# Editing a minibinder against rubredoxin

The target was rubredoxin from the PVC group.

Target sequence: MKKFKCAACGYIHDGEEAPEKCPKCGAPKDQFVLLDDAASSLVERSRHSNALHAEVIALARQLEDICNDGIEDELDPGCVDVFTKSRAMAWKIMKLSMTEVQGHMGKGKWG

Starting binder: SNKRNRYFRRKLEGLSKEELKAKIRADGERAFQGYAARGKSEEEAALGQERLNDLLDVMFDNVDKAKNLDEKISVYQQHLPQLVVRFLMQ

Structure prediction before any mutation:
Amino acid sequence: MKKFKCAACGYIHDGEEAPEKCPKCGAPKDQFVLLDDAASSLVERSRHSNALHAEVIALARQLEDICNDGIEDELDPGCVDVFTKSRAMAWKIMKLSMTEVQGHMGKGKWG
Amino acid sequence: SNKRNRYFRRKLEGLSKEELKAKIRADGERAFQGYAARGKSEEEAALGQERLNDLLDVMFDNVDKAKNLDEKISVYQQHLPQLVVRFLMQ
Repeated sequence: MKKFKCAACGYIHDGEEAPEKCPKCGAPKDQFVLLDDAASSLVERSRHSNALHAEVIALARQLEDICNDGIEDELDPGCVDVFTKSRAMAWKIMKLSMTEVQGHMGKGKWG
Repeated sequence: SNKRNRYFRRKLEGLSKEELKAKIRADGERAFQGYAARGKSEEEAALGQERLNDLLDVMFDNVDKAKNLDEKISVYQQHLPQLVVRFLMQ
């Protein structure tokens, strides 16, 4: 299946032709560029790892939310301290995967 | 292959198309709610809602076209990162 890349935001559409509108940024059909075979293969190869990073980021956001609720509950200083430290760890986990994904985008390992 | 996609295969196996769409909607709504809560203007939130709806329309169309579990996994793997980048990384 062909891959079309939005020149405005980098969204990749799989199909026989570019979509009428980019669903990520709203750019029109004429902003899409057809990928050659090498670029298309690199995108395809990267999808599993990027999806795992996306899952890590989503779970880390949920972990932050849990920790924020625990800090607000304020049972005792030790409990607040644990939630505060856990929130910082979740933030670091999230940022590691975000940084890797941003690097992938710059190398054509994305979409 | 069975070795590849083990996490997502386990996550999605047994889901009907309607159950997969419901999961995708829940994923997208949760991501959007987090985005909107992080100091976004009314205009940014309204645009974000429109983009979520556009992304979901594409994803649901692709789920409807999926013929087997491997194709369902491919659709999910292609689109989950788009939700995350659009809403959780901004």

Nothing was measured at the bench: all structures and effects on binding were a model's predictions.

## Step 1: S74E

Following S74E, predicted binding to the target was essentially unaltered. Neither serine nor glutamate at this position in binder helix 4 made a lasting target contact. Binder Asn5 and Gln77 gained hydrogen bonds to target His48, without evident benefit. The starting design remained the parent, the best design so far and the basis for the next edit.

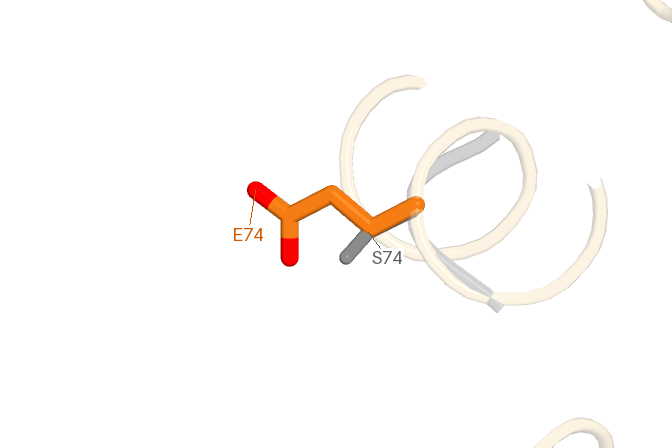
S74E, with the old side chain gray and the new one orange; target residues, otherwise blue, are too distant to appear. Only one of the repeated predictions is pictured each time, with dashes for its possible hydrogen bonds; some don't hold up in repeat predictions, and the text doesn't count them.

## Step 2: Y7L

Bearing Y7L, the binder was predicted to bind less strongly. Tyr7, in binder helix 1, had rested against target Leu52 and Glu55 and hydrogen-bonded to the latter, whereas leucine only grazed Leu52. Its shorter reach and lack of a hydroxyl probably explained the loss, and tyrosine was kept.

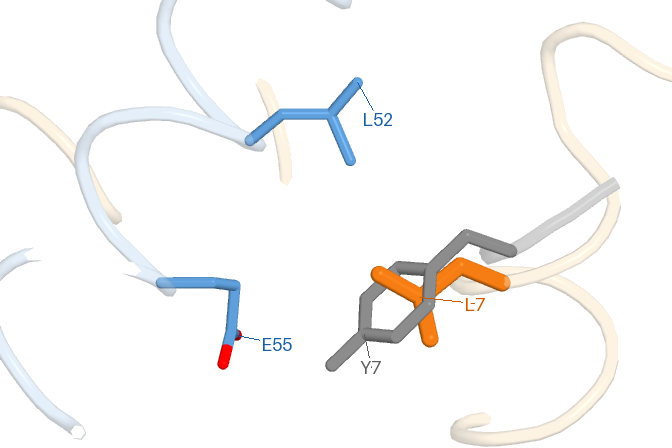
Y7L beside target Leu52 and Glu55.

## Step 3: R51N/V58W/Q78N/V85M

Next to the parent, the R51N/V58W/Q78N/V85M variant bound worse in the model. In binder helix 3, Asn51 lost arginine's contacts with target Lys24 and Cys25, while Trp58 kept target Pro23 and added Tyr11. In helix 4, Asn78 lost target Asp14 and Arg47, while Met85 retained target Met105 and Trp110. The two asparagines may have been too short, but no edit was tested alone. All four were dropped.

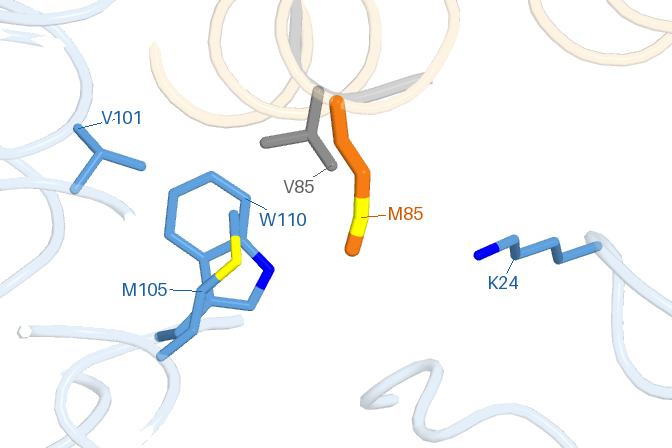
V85M with target Lys24, Val101, Met105 and Trp110.

## Step 4: L55F

Following L55F, computed binding was reduced. Leu55 in binder helix 3 had lain against target Pro23, whereas phenylalanine found no steady partner. Binder Leu80 also lost contact with target Ala54 and Glu55, suggesting that the bulkier ring disturbed the wider fit. The parent stood.

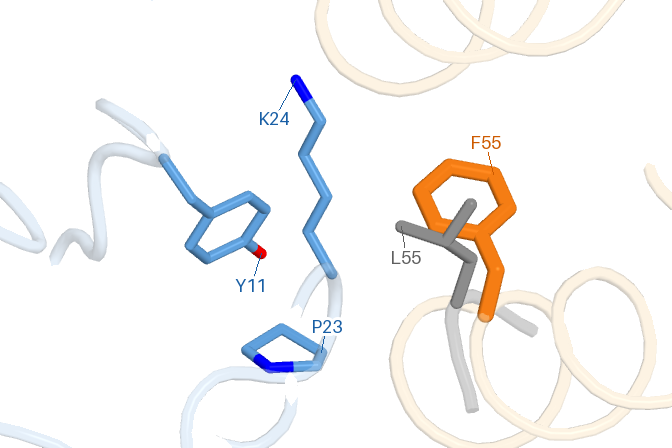
L55F near target Tyr11, Pro23 and Lys24.

## Step 5: R4E/R38Y/E50D/V84Y

Bearing R4E/R38Y/E50D/V84Y, the binder was predicted to bind far less strongly. Binder Val84 had nestled against target Ala54 and Ile57; tyrosine exchanged Ile57 for Ala58, and the backbone hydrogen bond from binder Leu88 to target Arg61 disappeared. The other edited positions, previously peripheral, made no steady contacts. The large ring may have pushed helix 4 away from the target helix, although its effect was not isolated. The set was discarded.

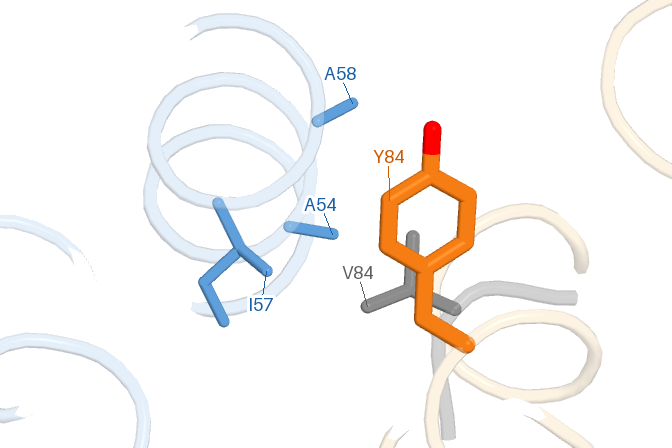
V84Y with target Ala54, Ile57 and Ala58.

## Step 6: N5D

Compared with the parent, the N5D variant was expected to bind about equally well. Both asparagine and aspartate in this binder loop only brushed target His48, so the added charge apparently mattered little. The edit was not adopted.

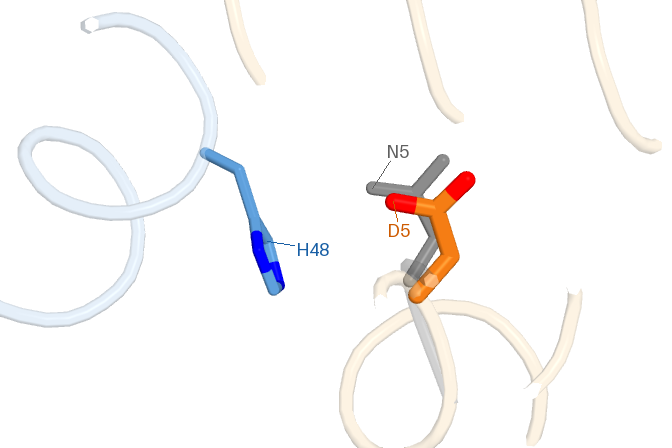
N5D beside target His48.

## Step 7: M89N

After M89N, modelled binding was about the same. Met89, late in binder helix 4, had packed against target Met98, Val101 and Gln102; asparagine merely skimmed Met98 and Gln102. That packing was perhaps dispensable, or offset by new contacts from binder Leu55 to target Tyr11 and binder Arg86 to target Lys24. Methionine stayed.

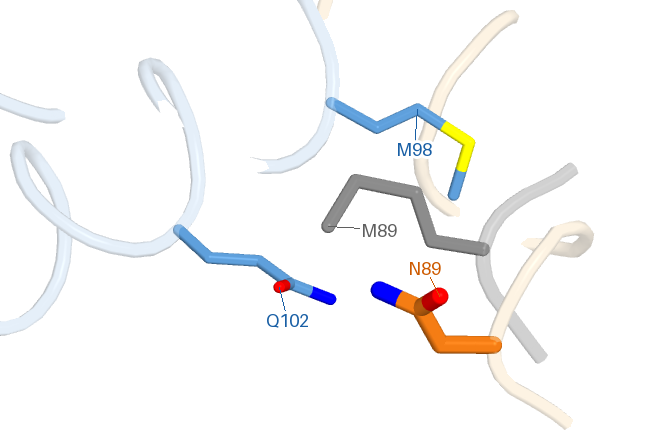
M89N near target Met98 and Gln102, with the old binder superimposed on the new pose.

## Step 8: R4D/Q77D/R86I/L88R

With R4D/Q77D/R86I/L88R, the binder had weaker predicted affinity. Binder Asp4 and Asp77 no longer reached target His48, although Asp77 picked up target Arg47 and binder Ile86 settled against target Lys24. Binder Arg88 kept the backbone hydrogen bond to target Arg61 but brought charge to the nonpolar Ile57 and Ala58 nearby. The salt bridge from binder Lys11 to target Glu55 also vanished. Any of these changes could have contributed, and none was kept.

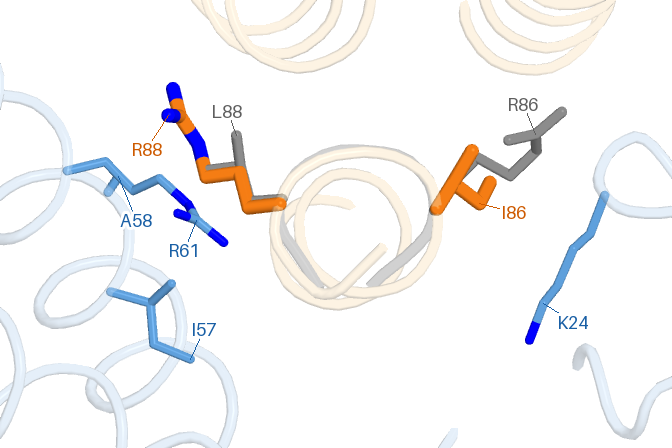
L88R and R86I with target Lys24, Ile57, Ala58 and Arg61.

## Step 9: L55I/L80I/V85K/R86H

Next to the parent, the L55I/L80I/V85K/R86H variant bound about as well in the model. Binder Ile55 lost target Pro23, and binder Ile80 loosened against target Ala54 and Glu55. Binder Lys85 still met target Met105 and Trp110, plausibly through its hydrocarbon stem, while position 86 still only grazed target Lys24.

The salt bridge between binder Asp54 and target Lys21 broke, but binder Gln78 gained a hydrogen bond to the backbone of target Ile12. Gains and losses may have balanced, and the parent was retained.

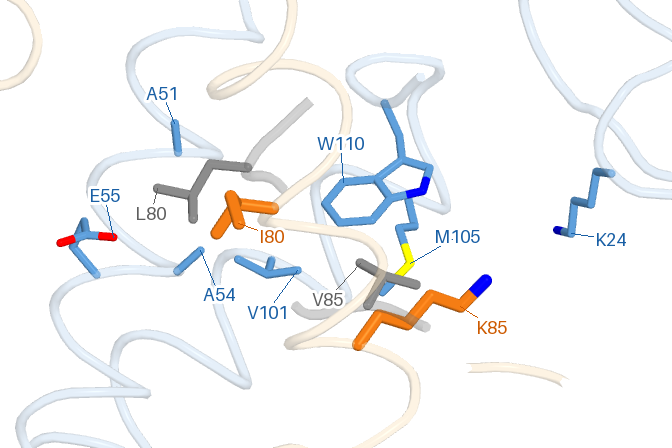
V85K and L80I amid target residues including Ala54, Glu55, Met105 and Trp110.

## Step 10: P81Q

Following P81Q, predicted binding was enhanced. Pro81, within binder helix 4, had touched target Ala51, Ala54 and Trp110. Glutamine gave up the alanines, kept Trp110, reached target Gly111 and hydrogen-bonded to target Asn50. Its amide probably suited this partly polar site, and removing proline, which lacks a backbone NH, may also have steadied the helix. This variant became the parent.

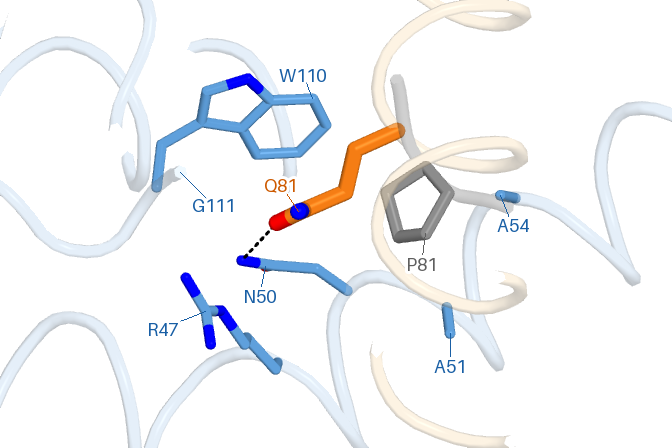
P81Q with target Arg47, Asn50, Ala51, Ala54, Trp110 and Gly111.

## Step 11: N5S/R38K/E71M/V85I

Carrying N5S/R38K/E71M/V85I, the binder was computed to bind less strongly. Binder loop residue Arg38 had leaned on target Arg61 despite their like charges, and lysine lost that contact. Binder positions 5 and 71 stayed marginal, and Ile85 preserved the contacts with target Met105 and Trp110. These small differences did not clearly explain the decline. The edits were dropped.

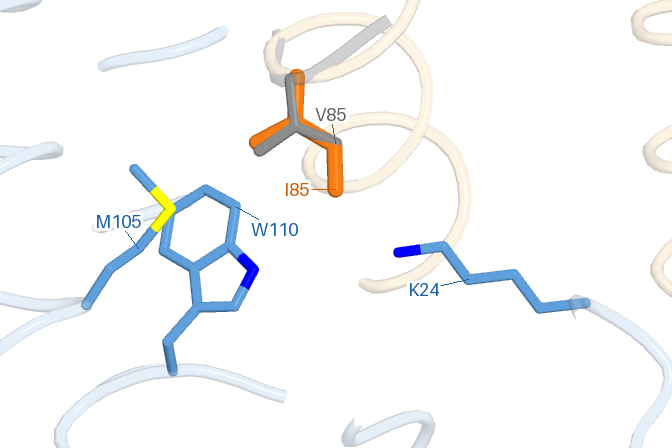
V85I beside target Lys24, Met105 and Trp110.

## Step 12: E71Q/Q78H/L80E/Q90H

Relative to the parent, the E71Q/Q78H/L80E/Q90H variant was predicted to bind worse. Binder His78 traded target Arg47 for Tyr11 and hydrogen-bonded to the target backbone at Ile12 and Gly111. Binder Glu80, however, lost target Ala51 and placed a negative charge beside target Glu55. With binder positions 71 and 90 at the fringe, repulsion was a plausible but unproven cause. The parent was unchanged.

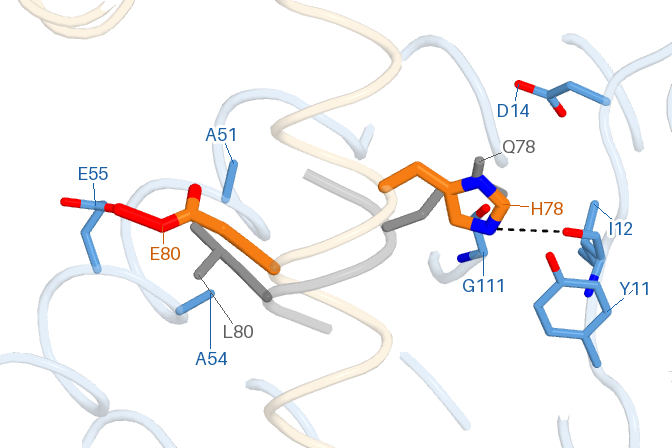
Q78H and L80E with target residues including Tyr11, Ile12, Glu55 and Gly111.

## Step 13: K3P

Following K3P, expected binding was essentially unaltered. Neither lysine nor proline in this loop near the binder's N-terminus engaged the target steadily. The edit was not carried forward.

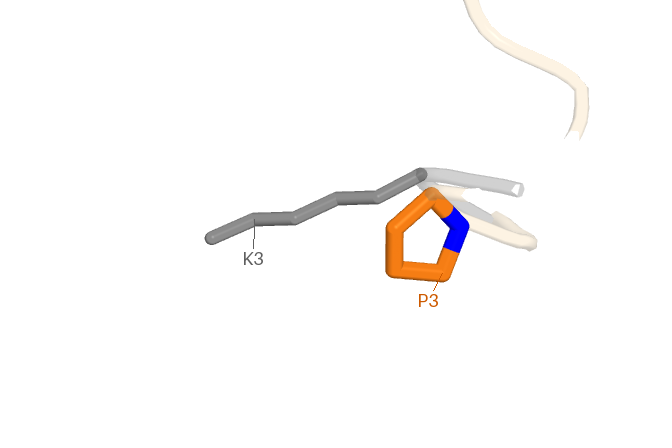
K3P, with no target residue near enough to show.

## Step 14: K11D/L80I/R86P/L88V

Bearing K11D/L80I/R86P/L88V, the binder bound far less strongly in the model. Binder Asp11 could not form lysine's salt bridge with target Glu55, and binder Ile80 lost Glu55 too. Binder Pro86 left target Lys24 and may have distorted helix 4. Binder Val88 lost target Ile57 and Ala58, along with the backbone hydrogen bond to Arg61. Every edit removed a contact, so none could be singled out, and all were rejected.

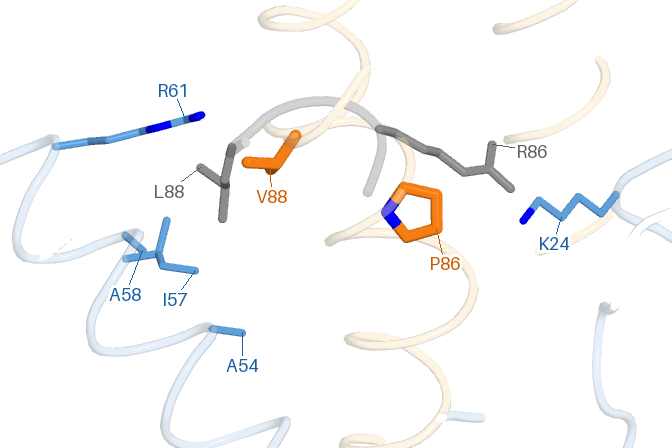
L88V and R86P with target Lys24, Ala54, Ile57, Ala58 and Arg61.

## Step 15: K72Q

Next to the parent, the K72Q variant was predicted to bind about equally well. Position 72 in binder helix 4 had no persistent target contact with either side chain, so its charge seemed unimportant. The parent stayed.

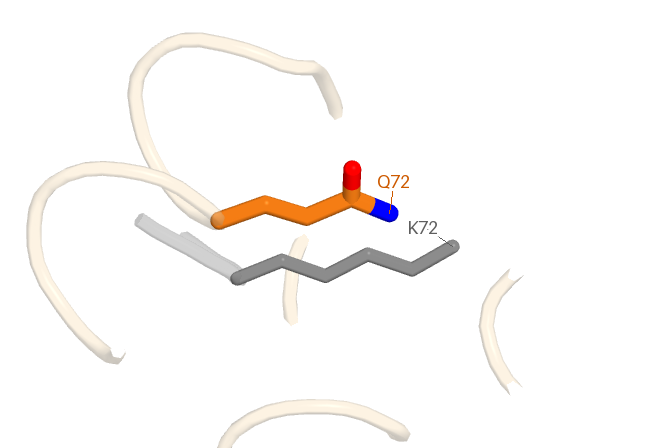
K72Q, with no target residue close enough to appear.

## Step 16: E19Q/K72Q/V75I/R86F

Following E19Q/K72Q/V75I/R86F, modelled binding was enhanced. Binder Arg86 had rested on target Lys24, and phenylalanine covered both Lys24 and Pro23. The other edited positions, in helices 2 and 4, made no steady target contacts before or after. Elsewhere, binder Asn5 and Ser74 gained hydrogen bonds to target His48 and Glu44, respectively, while binder Val85 lost target Met105.

An aromatic ring suits the nonpolar surfaces of proline and a lysine stem, making R86F a plausible contributor. However, only K72Q had been tried alone, with little effect, so the gain belonged to the set. All four edits were kept.

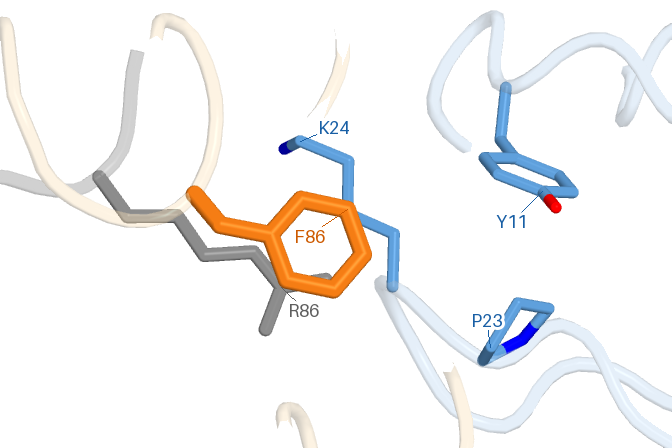
R86F beside target Tyr11, Pro23 and Lys24.

## The resulting design: E19Q/K72Q/V75I/P81Q/R86F

The best design combined the edits of steps 10 and 16 and was predicted to bind far better than the starting binder, with a confidently modelled interface.

Final binder: SNKRNRYFRRKLEGLSKEQLKAKIRADGERAFQGYAARGKSEEEAALGQERLNDLLDVMFDNVDKAKNLDEQISIYQQHLQQLVVFFLMQ

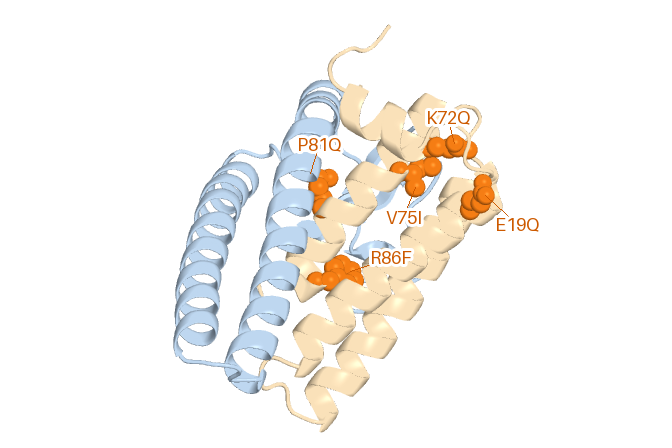
The final complex, with the target pale blue, the binder pale orange and side chains that differ from the start as orange spheres.

## What the predictions favored

Binder helix 4 carried much of the interface. The clearest preference was for glutamine over proline at position 81, facing target Asn50 and Trp110. Grouped edits suggested, less firmly, an uncharged side chain at 80, compact valine at 84, an aromatic ring at 86 and leucine at 88. Position 85 kept its contacts with several side chains, and 89 tolerated asparagine.

In binder helix 1, the predictions favored tyrosine at 7 and, more tentatively, lysine at 11, both engaging target Glu55, with binder Phe8 packed alongside. In helix 3, which met the target loop around Pro23, they favored leucine over phenylalanine at 55.

The features to avoid, all inferred from combined edits, were negative charge near target Glu55, a bulky ring at binder position 84, proline within helix 4, and a shortened or charged side chain at 88.